Editing a nanobody against a DUF3630 domain-containing protein

The target was a DUF3630 domain-containing protein from Colwelliaceae: MTNVSKCQLTDDALVLINFNFNWHQDDIRDLATNVFSLLPEHRIIEHIVGADREYYRFKFLSEYLILHFESYSNSCWLEAEDQLENPALAIIATQLNNAIN

The starting nanobody, numbered sequentially rather than by an antibody scheme: QVQLQESGGGLVQAGGSLRLSCAASGNISNIYAVGWYRQAPGKERELVASIFRNGNKKYADSVKGRFTISRDNAKNTVYLQMNSLKPEDTAVYYCAATDARRDSSTGIITPVTVYWGQGTQVTVSS

Computed backbone of the complex, before any changes:
């Protein structure tokens, strides 16, 4: 079962992720675990916790990507580390959307 | 629906060249991205090269300057020209196409599905 309710790739090379409930800062690790469980062959490189933001840097298809959470706005998004378009983003968005019931 | 068939793999000596072809059953000119990925035994699958609908291209650093991706819309085929091959290029090479729709009013691209080919073996001997 996934917490992801919606997943959208944008022209700005972002994957926007919505969850099926209103989440808070202390939910972030469980939400990240759920997202990563849907991505075969990922490797988490680092996890950084800030005041209002939290992110996971990870590899997928040998591409470096960042999964961001911002609890104030209840926002979650994915981007390539270099912030450029990357076909891994579309593959991730497809895999997350396939998991939505 | 899009089906992808790779061809052009084989055995080649280091320094040699191969051209891989990814033939599609279905129109790939409207596909968001078509790319080549490779996987060697015991290693994760990695992006090698991609061509986007707008014509932009992306290459892995390890192949930049040696590999060239191109698209022939008339033949519904994407090619990977591989020059100056090295033993570390040895892998099964996969073609993948991401079918996606763009909403022009929002700029949202909703991926519909990803199609993978069956793979073609490239072996580079020293």
């Amino acid at each position: 079962m996934t917490n992801v309710s919606k997943c959208q790739l944008t022209d700005d090379a972002l994957v926007l992720i919505n969850f099926n409930f209103n989440w808070h800062q202390d939910d972030i690790r469980d939400l990240a675990t759920n997202v990563f469980s849907l991505l075969p062959e990922h490797r988490i490189i680092e996890h950084i916790v800030g005041a209002d933001r939290e992110y996971y840097r990870f590899k997928f298809l040998s591409e470096y990507l960042i999964l961001h959470f911002e609890s104030y706005s209840n926002s979650c998004w994915l981007e390539a580390e270099d912030q450029l378009e990357n076909p891994a983003l579309a593959i991730i968005a497809t895999q997350l959307n396939n998991a939505i019931n | 629906q899009v089906q992808l068939q790779e061809s052009g793999g084989g055995l080649v000596q280091a320094g040699g060249s191969l051209r891989l072809s990814c033939a599609a059953s279905g129109n790939i000119s409207n596909i968001y991205a078509v790319g080549w990925y490779r996987q060697a035994p015991g290693k994760e699958r990695e992006l090698v090269a991609s061509i986007f609908r707008n014509g932009n291209k992306k290459y892995a650093d390890s192949v930049k300057g040696r590999f060239t991706i191109s698209r022939d819309n008339a033949k519904n085929t994407v090619y990977l020209q591989m020059n100056s091959l090295k033993p570390e290029d040895t892998a099964v090479y996969y073609c993948a196409a991401t079918d996606a729709r763009r909403d022009s009013s929002t700029g949202i691209i909703t991926p519909v599905t990803v199609y993978w080919g069956q793979g073609t073996q490239v072996t580079v001997s020293s």

Every structure and outcome here was a computer's prediction about the interface, not a laboratory measurement.

1. The first mutant carried R101I in the binder's CDR3, where the arginine had no steady contact with the target. The edit raised predicted affinity, and this mutant became the parent sequence. The isoleucine made no steady contact either, so the contacts did not explain the gain.

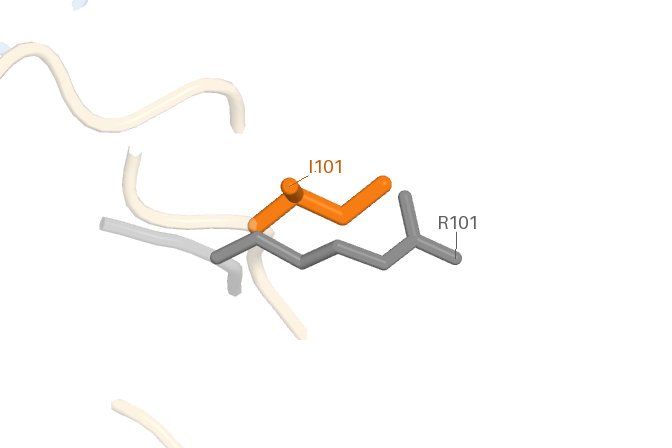
R101I, with no target residue near enough to draw; close-ups show old side chains in gray, new ones in orange and target residues in blue. Here and below, any dashes link polar atoms that lie close in one sampled model; the discussion ignores those that don't recur across predictions.

2. Next came P111F, replacing a CDR3 proline that lay against A93 and T94 on a target helix. This mutant fell far short of the parent sequence in predicted binding. It could not be placed reliably on the target, perhaps because the large aromatic ring did not fit where the compact proline had sat.

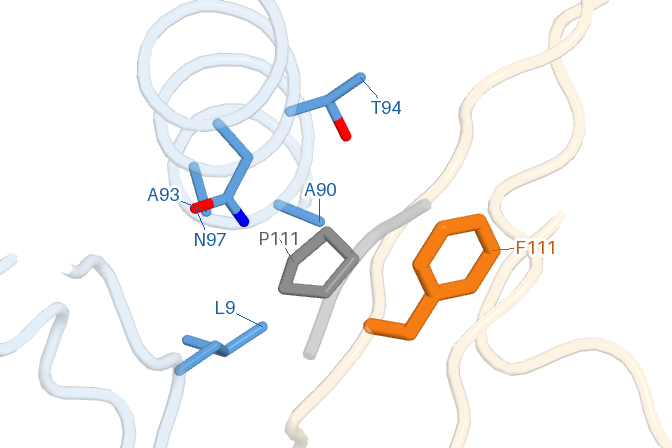
P111F beside target residues L9, A90, A93, T94 and N97.

3. T98W/R102M changed a CDR3 threonine that touched the target's A90 and an arginine that formed a salt bridge with its D11. With these edits, predicted binding weakened sharply. No dependable arrangement of the complex emerged. The tryptophan's bulk or the lost charge could have been responsible, but the pair did not separate them.

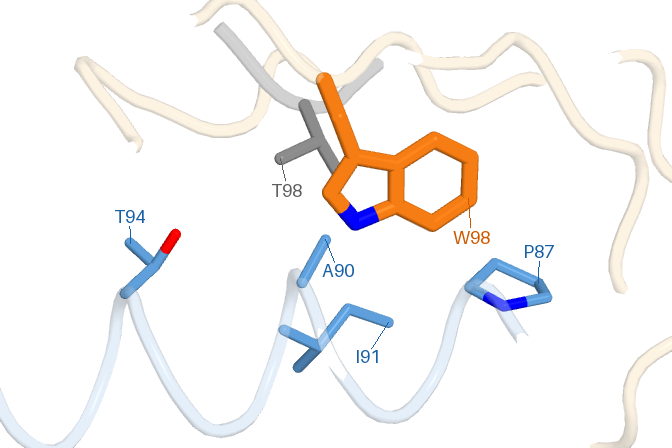
T98W near target residues P87, A90, I91 and T94.

4. In CDR2, S50T/F52Y altered a serine resting on the target's P87 and a phenylalanine covering its E85, N86 and P87. The edits lowered predicted affinity. The binder's T50 still met P87, while Y52 touched E85 and hydrogen-bonded to the N86 backbone but left P87. The binder's K58 lost its salt bridges to the target's E63 and D82. The added hydrogen bond apparently did not repay these losses, though neither edit could be blamed individually.

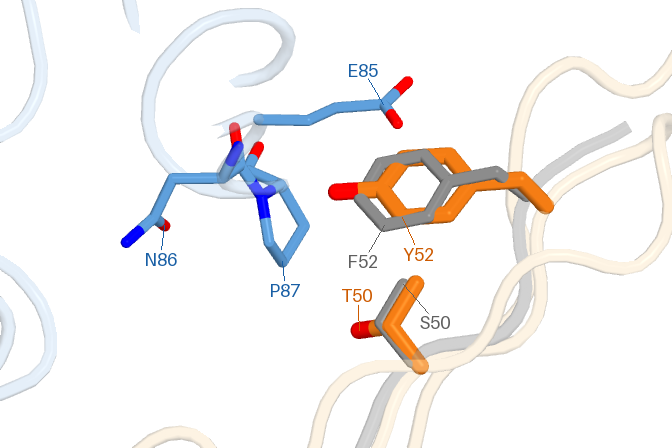
S50T/F52Y with target residues E85, N86 and P87.

5. I108L exchanged a CDR3 isoleucine that leaned on Q8 in a target strand. The mutant outperformed the parent sequence in modelled binding and replaced it. The leucine reached the target's T10 as well as Q8. Nearby, the binder's T110 hydrogen-bonded to Q8, and P111 gained contact with the target's A90 and a backbone hydrogen bond to its N97, although the binder's I109 stopped packing against the target's L9. Moving the side-chain branch outward may have let the loop settle better between strand and helix.

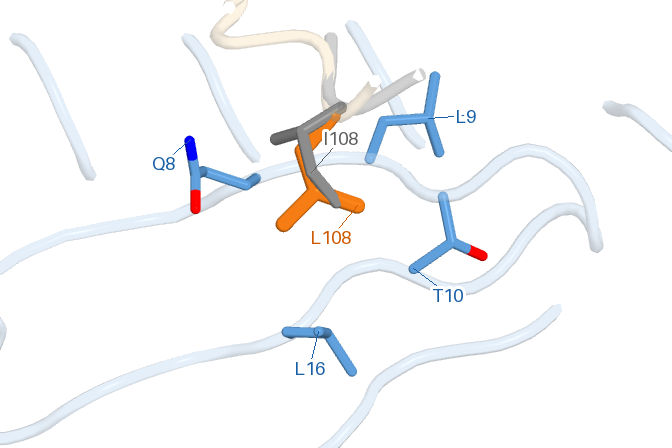
I108L alongside target residues Q8, L9, T10 and L16.

6. S50I/F52L put aliphatic side chains in place of the binder's serine on target P87 and its phenylalanine over target E85, N86 and P87. With this pair, computed binding became much weaker. The prediction gave no trustworthy placement. Crowding at position 50, loss of the flat ring at 52, or both might have been the cause.

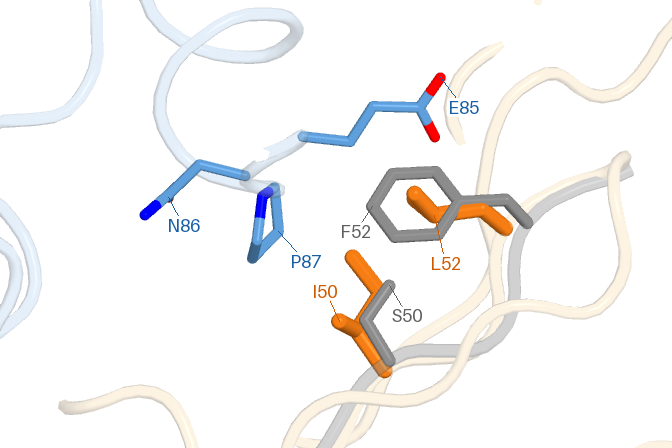
S50I/F52L facing target residues E85, N86 and P87.

7. P111F was then made in the updated parent sequence, whose proline touched the target's A90, A93 and T94 and hydrogen-bonded through its backbone to N97. The edit cut predicted affinity steeply. This time the phenylalanine could be placed, further along the target helix at T94, N97 and N98, and the binder's T110 lost its bond to the target's Q8. The ring seemed to have pushed the loop out of its seat.

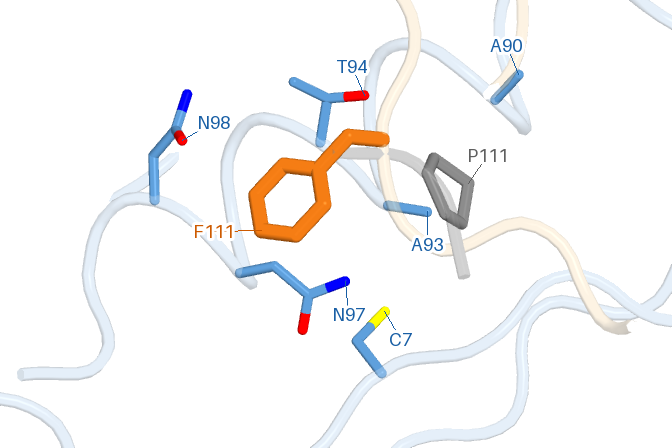
P111F among target residues C7, A90, A93, T94, N97 and N98.

8. V112L enlarged a CDR3 valine that only grazed the target's T94 and N98. This mutant roughly matched the parent sequence in predicted binding and was not kept. The leucine made equally faint contact, suggesting that extra hydrophobic bulk had little to grip there.

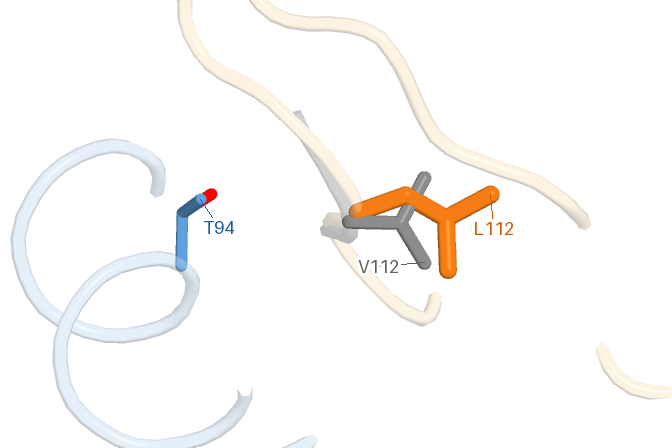
V112L next to target residue T94.

9. T98V/V112T changed the binder's threonine against target A90 and its valine at the fringe of target T94 and N98. With these edits, predicted binding improved, and the mutant became the parent sequence. The binder's V98 lightly brushed the target's A90, I91 and T94, while T112 stayed marginal. Elsewhere, hydrogen bonds appeared from the binder's N54 to the target's E85 and from its D103 to the target's Q8. The swaps preserved shape while plausibly putting a nonpolar group near the helix and a hydroxyl nearer water, but neither was tested alone.

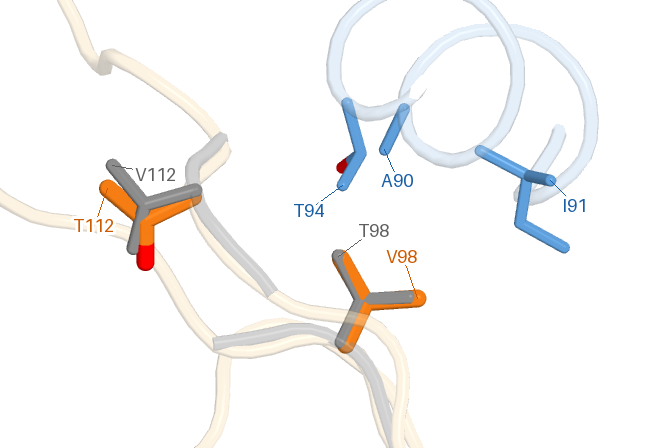
T98V/V112T with target residues A90, I91 and T94.

10. N56Y replaced a CDR2 asparagine that hydrogen-bonded to E85 in a target loop. The edit reduced computed affinity. The tyrosine merely lay against E85, and the binder's N54 also lost its bond to that residue. In the framework, Y37 left the target's I91, and L47 lost its backbone pairing with the target's L61. The larger side chain may have shifted the whole binding face.

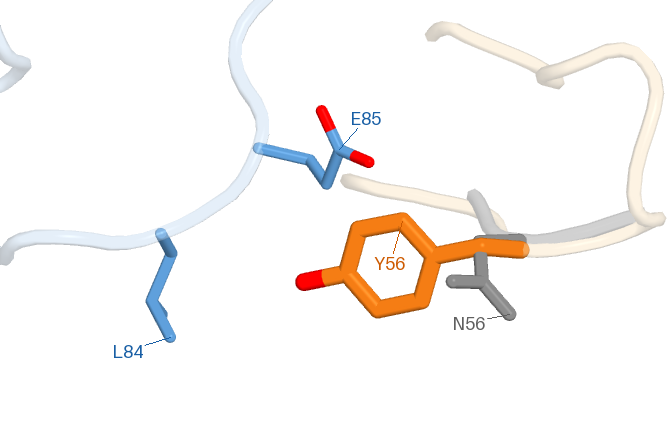
N56Y near target residues L84 and E85.

11. P111G removed the binder's proline ring from the target's A90, A93 and T94, at the position whose backbone bonded to N97. The mutant badly underperformed the parent sequence in predicted binding. Glycine only skimmed N97, and the binder's D103 and T110 let go of the target's Q8. Since both enlarging and removing the side chain had hurt, proline probably supplied a close fit and a stiff backbone.

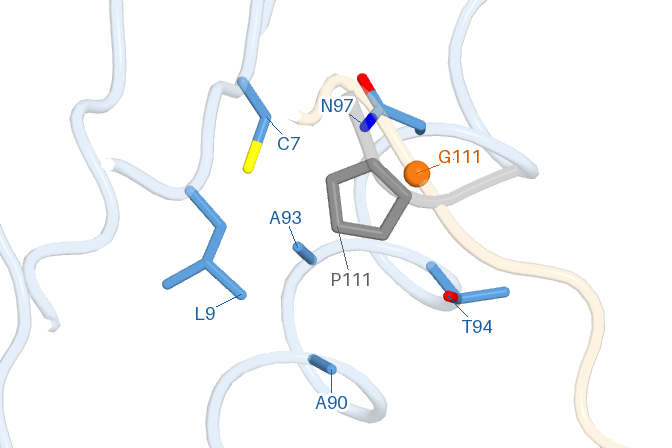
P111G with target residues C7, L9, A90, A93, T94 and N97.

12. F52V shrank the CDR2 phenylalanine spanning the target's E85, N86 and P87. With this edit, modelled binding weakened. Valine reached only E85, and the framework residues Y37, E44 and R45 lost their respective contacts with the target's I91, S62 and L61. It was probably too short to cover the loop as the ring had.

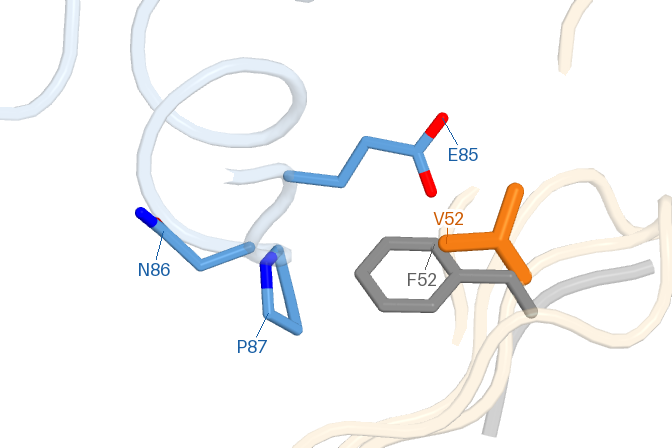
F52V opposite target residues E85, N86 and P87.

13. P111N put a polar side chain where the binder's proline met the target's A90, A93, T94 and N97. Through this edit, predicted affinity dropped a long way. Asparagine found no lasting contact, and the binder's hydrogen bonds to target Q8 disappeared. An amide was likely a poor partner for an alanine-rich patch, and it lacked proline's rigidity.

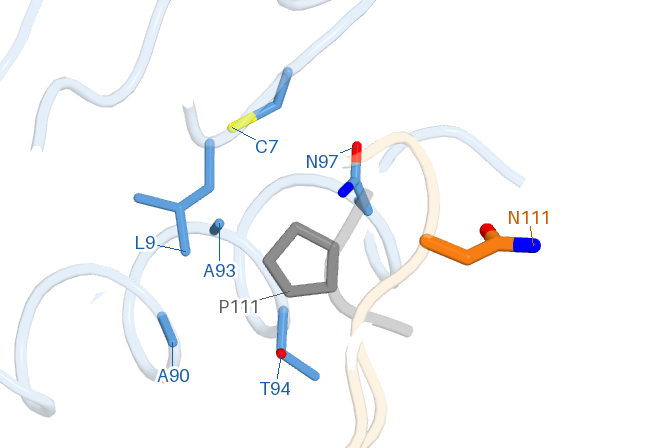
P111N amid target residues C7, L9, A90, A93, T94 and N97.

14. K58Y replaced a CDR2 lysine that formed salt bridges with the target's E63 and D82. This mutant was about level with the parent sequence in computed binding and was not carried forward. The tyrosine hydrogen-bonded to the target's E63 and N86 and lay against them and P87. The target's E85 lost its bonds to the binder's N54 and N56 but gained one to Y32. The new contacts apparently made up for those given away.

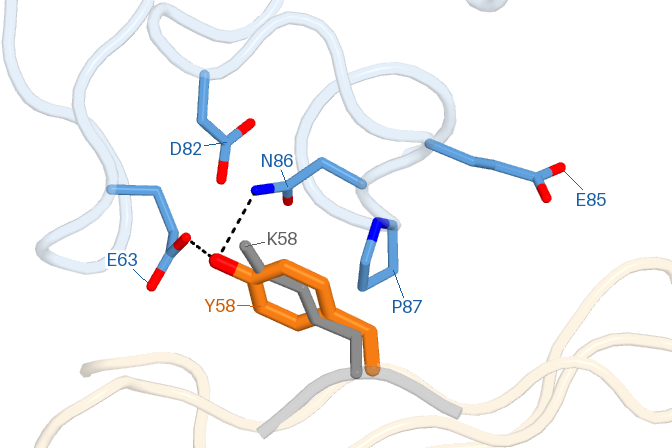
K58Y with target residues E63, D82, E85, N86 and P87.

15. F52W offered a larger ring in place of the binder's phenylalanine on target E85, N86 and P87. With it, predicted binding declined. Tryptophan touched the same residues, but the framework lost Y37's contact with the target's I91 and the hold of R45 and L47 on its L61. Taken with the valine result, this suggested that phenylalanine was about the size that covered the loop without disturbing the framework.

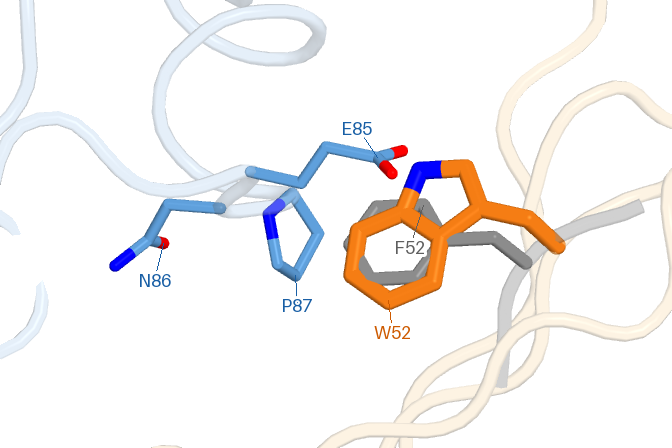
F52W against target residues E85, N86 and P87.

16. P111S substituted a small polar residue for the binder's proline at target A90, A93, T94 and N97. The edit greatly lowered predicted affinity. No reliable complex was obtained, consistent with this position needing proline's shape and constraint rather than just a small side chain.

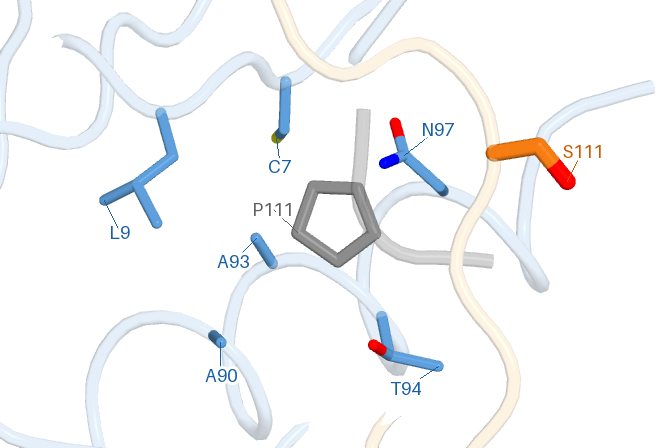
P111S laid onto the parent's pose, with target residues C7, L9, A90, A93, T94 and N97.

17. S50G removed the CDR2 serine side chain that rested on the target's P87. This mutant ran about even with the parent sequence in predicted binding and was not adopted. Glycine scarcely reached P87, but the binder's K58 now touched it, so the serine's contribution seemed small or easily replaced.

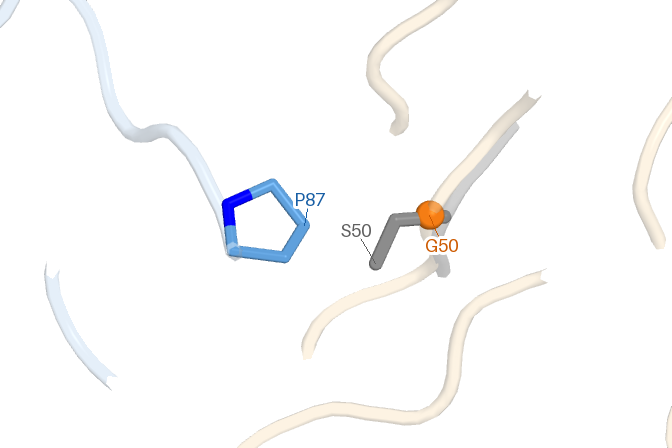
S50G beside target residue P87.

The best design was the ninth mutant, carrying T98V/R101I/I108L/V112T. Its interface was modelled with confidence, and its predicted binding was far better than that of the starting nanobody.

Its sequence was: QVQLQESGGGLVQAGGSLRLSCAASGNISNIYAVGWYRQAPGKERELVASIFRNGNKKYADSVKGRFTISRDNAKNTVYLQMNSLKPEDTAVYYCAAVDAIRDSSTGLITPTTVYWGQGTQVTVSS

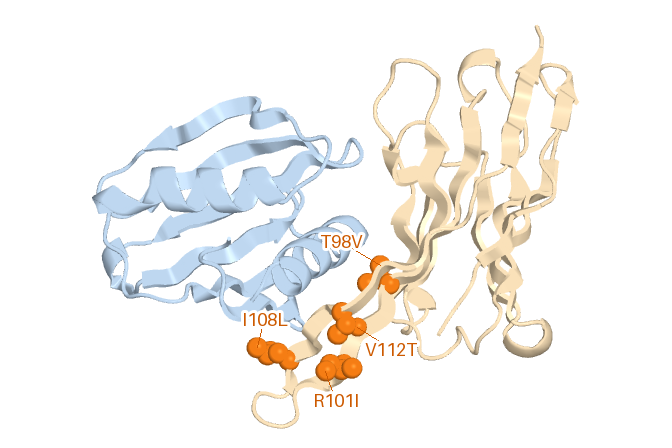
The final complex, with the target pale blue, the binder pale orange and side chains that differ from the start as orange spheres.

The predictions favored, above all, proline at binder position 111, seated on the target helix at A90, A93 and T94. Every replacement tried, whether larger, smaller or polar, was strongly disfavored. Along the target's Q8 to T10 strand, they favored leucine at 108, in a loop where I109 paired its backbone with the target's L9 and D103 and T110 hydrogen-bonded to its Q8. Isoleucine at 101 and the combination of valine at 98 with threonine at 112 also helped, despite little direct contact.

Over the target's E85 to P87, the predictions preferred phenylalanine at binder position 52 to valine or tryptophan, and asparagine at 56 to tyrosine. Position 50 accepted serine or glycine, whereas larger residues appeared only in disfavored pairs. Position 58 accepted either lysine for the target's acidic E63 and D82 or tyrosine with hydrogen bonds and packing. The binder's Y37, E44, R45 and L47 were never edited, but their contacts with the target's K59, L61, S62 and I91 completed the interface. Several mutants with weaker predicted binding had loosened that hold, so the predictions argued against CDR2 side chains that gained local contact at the framework's expense.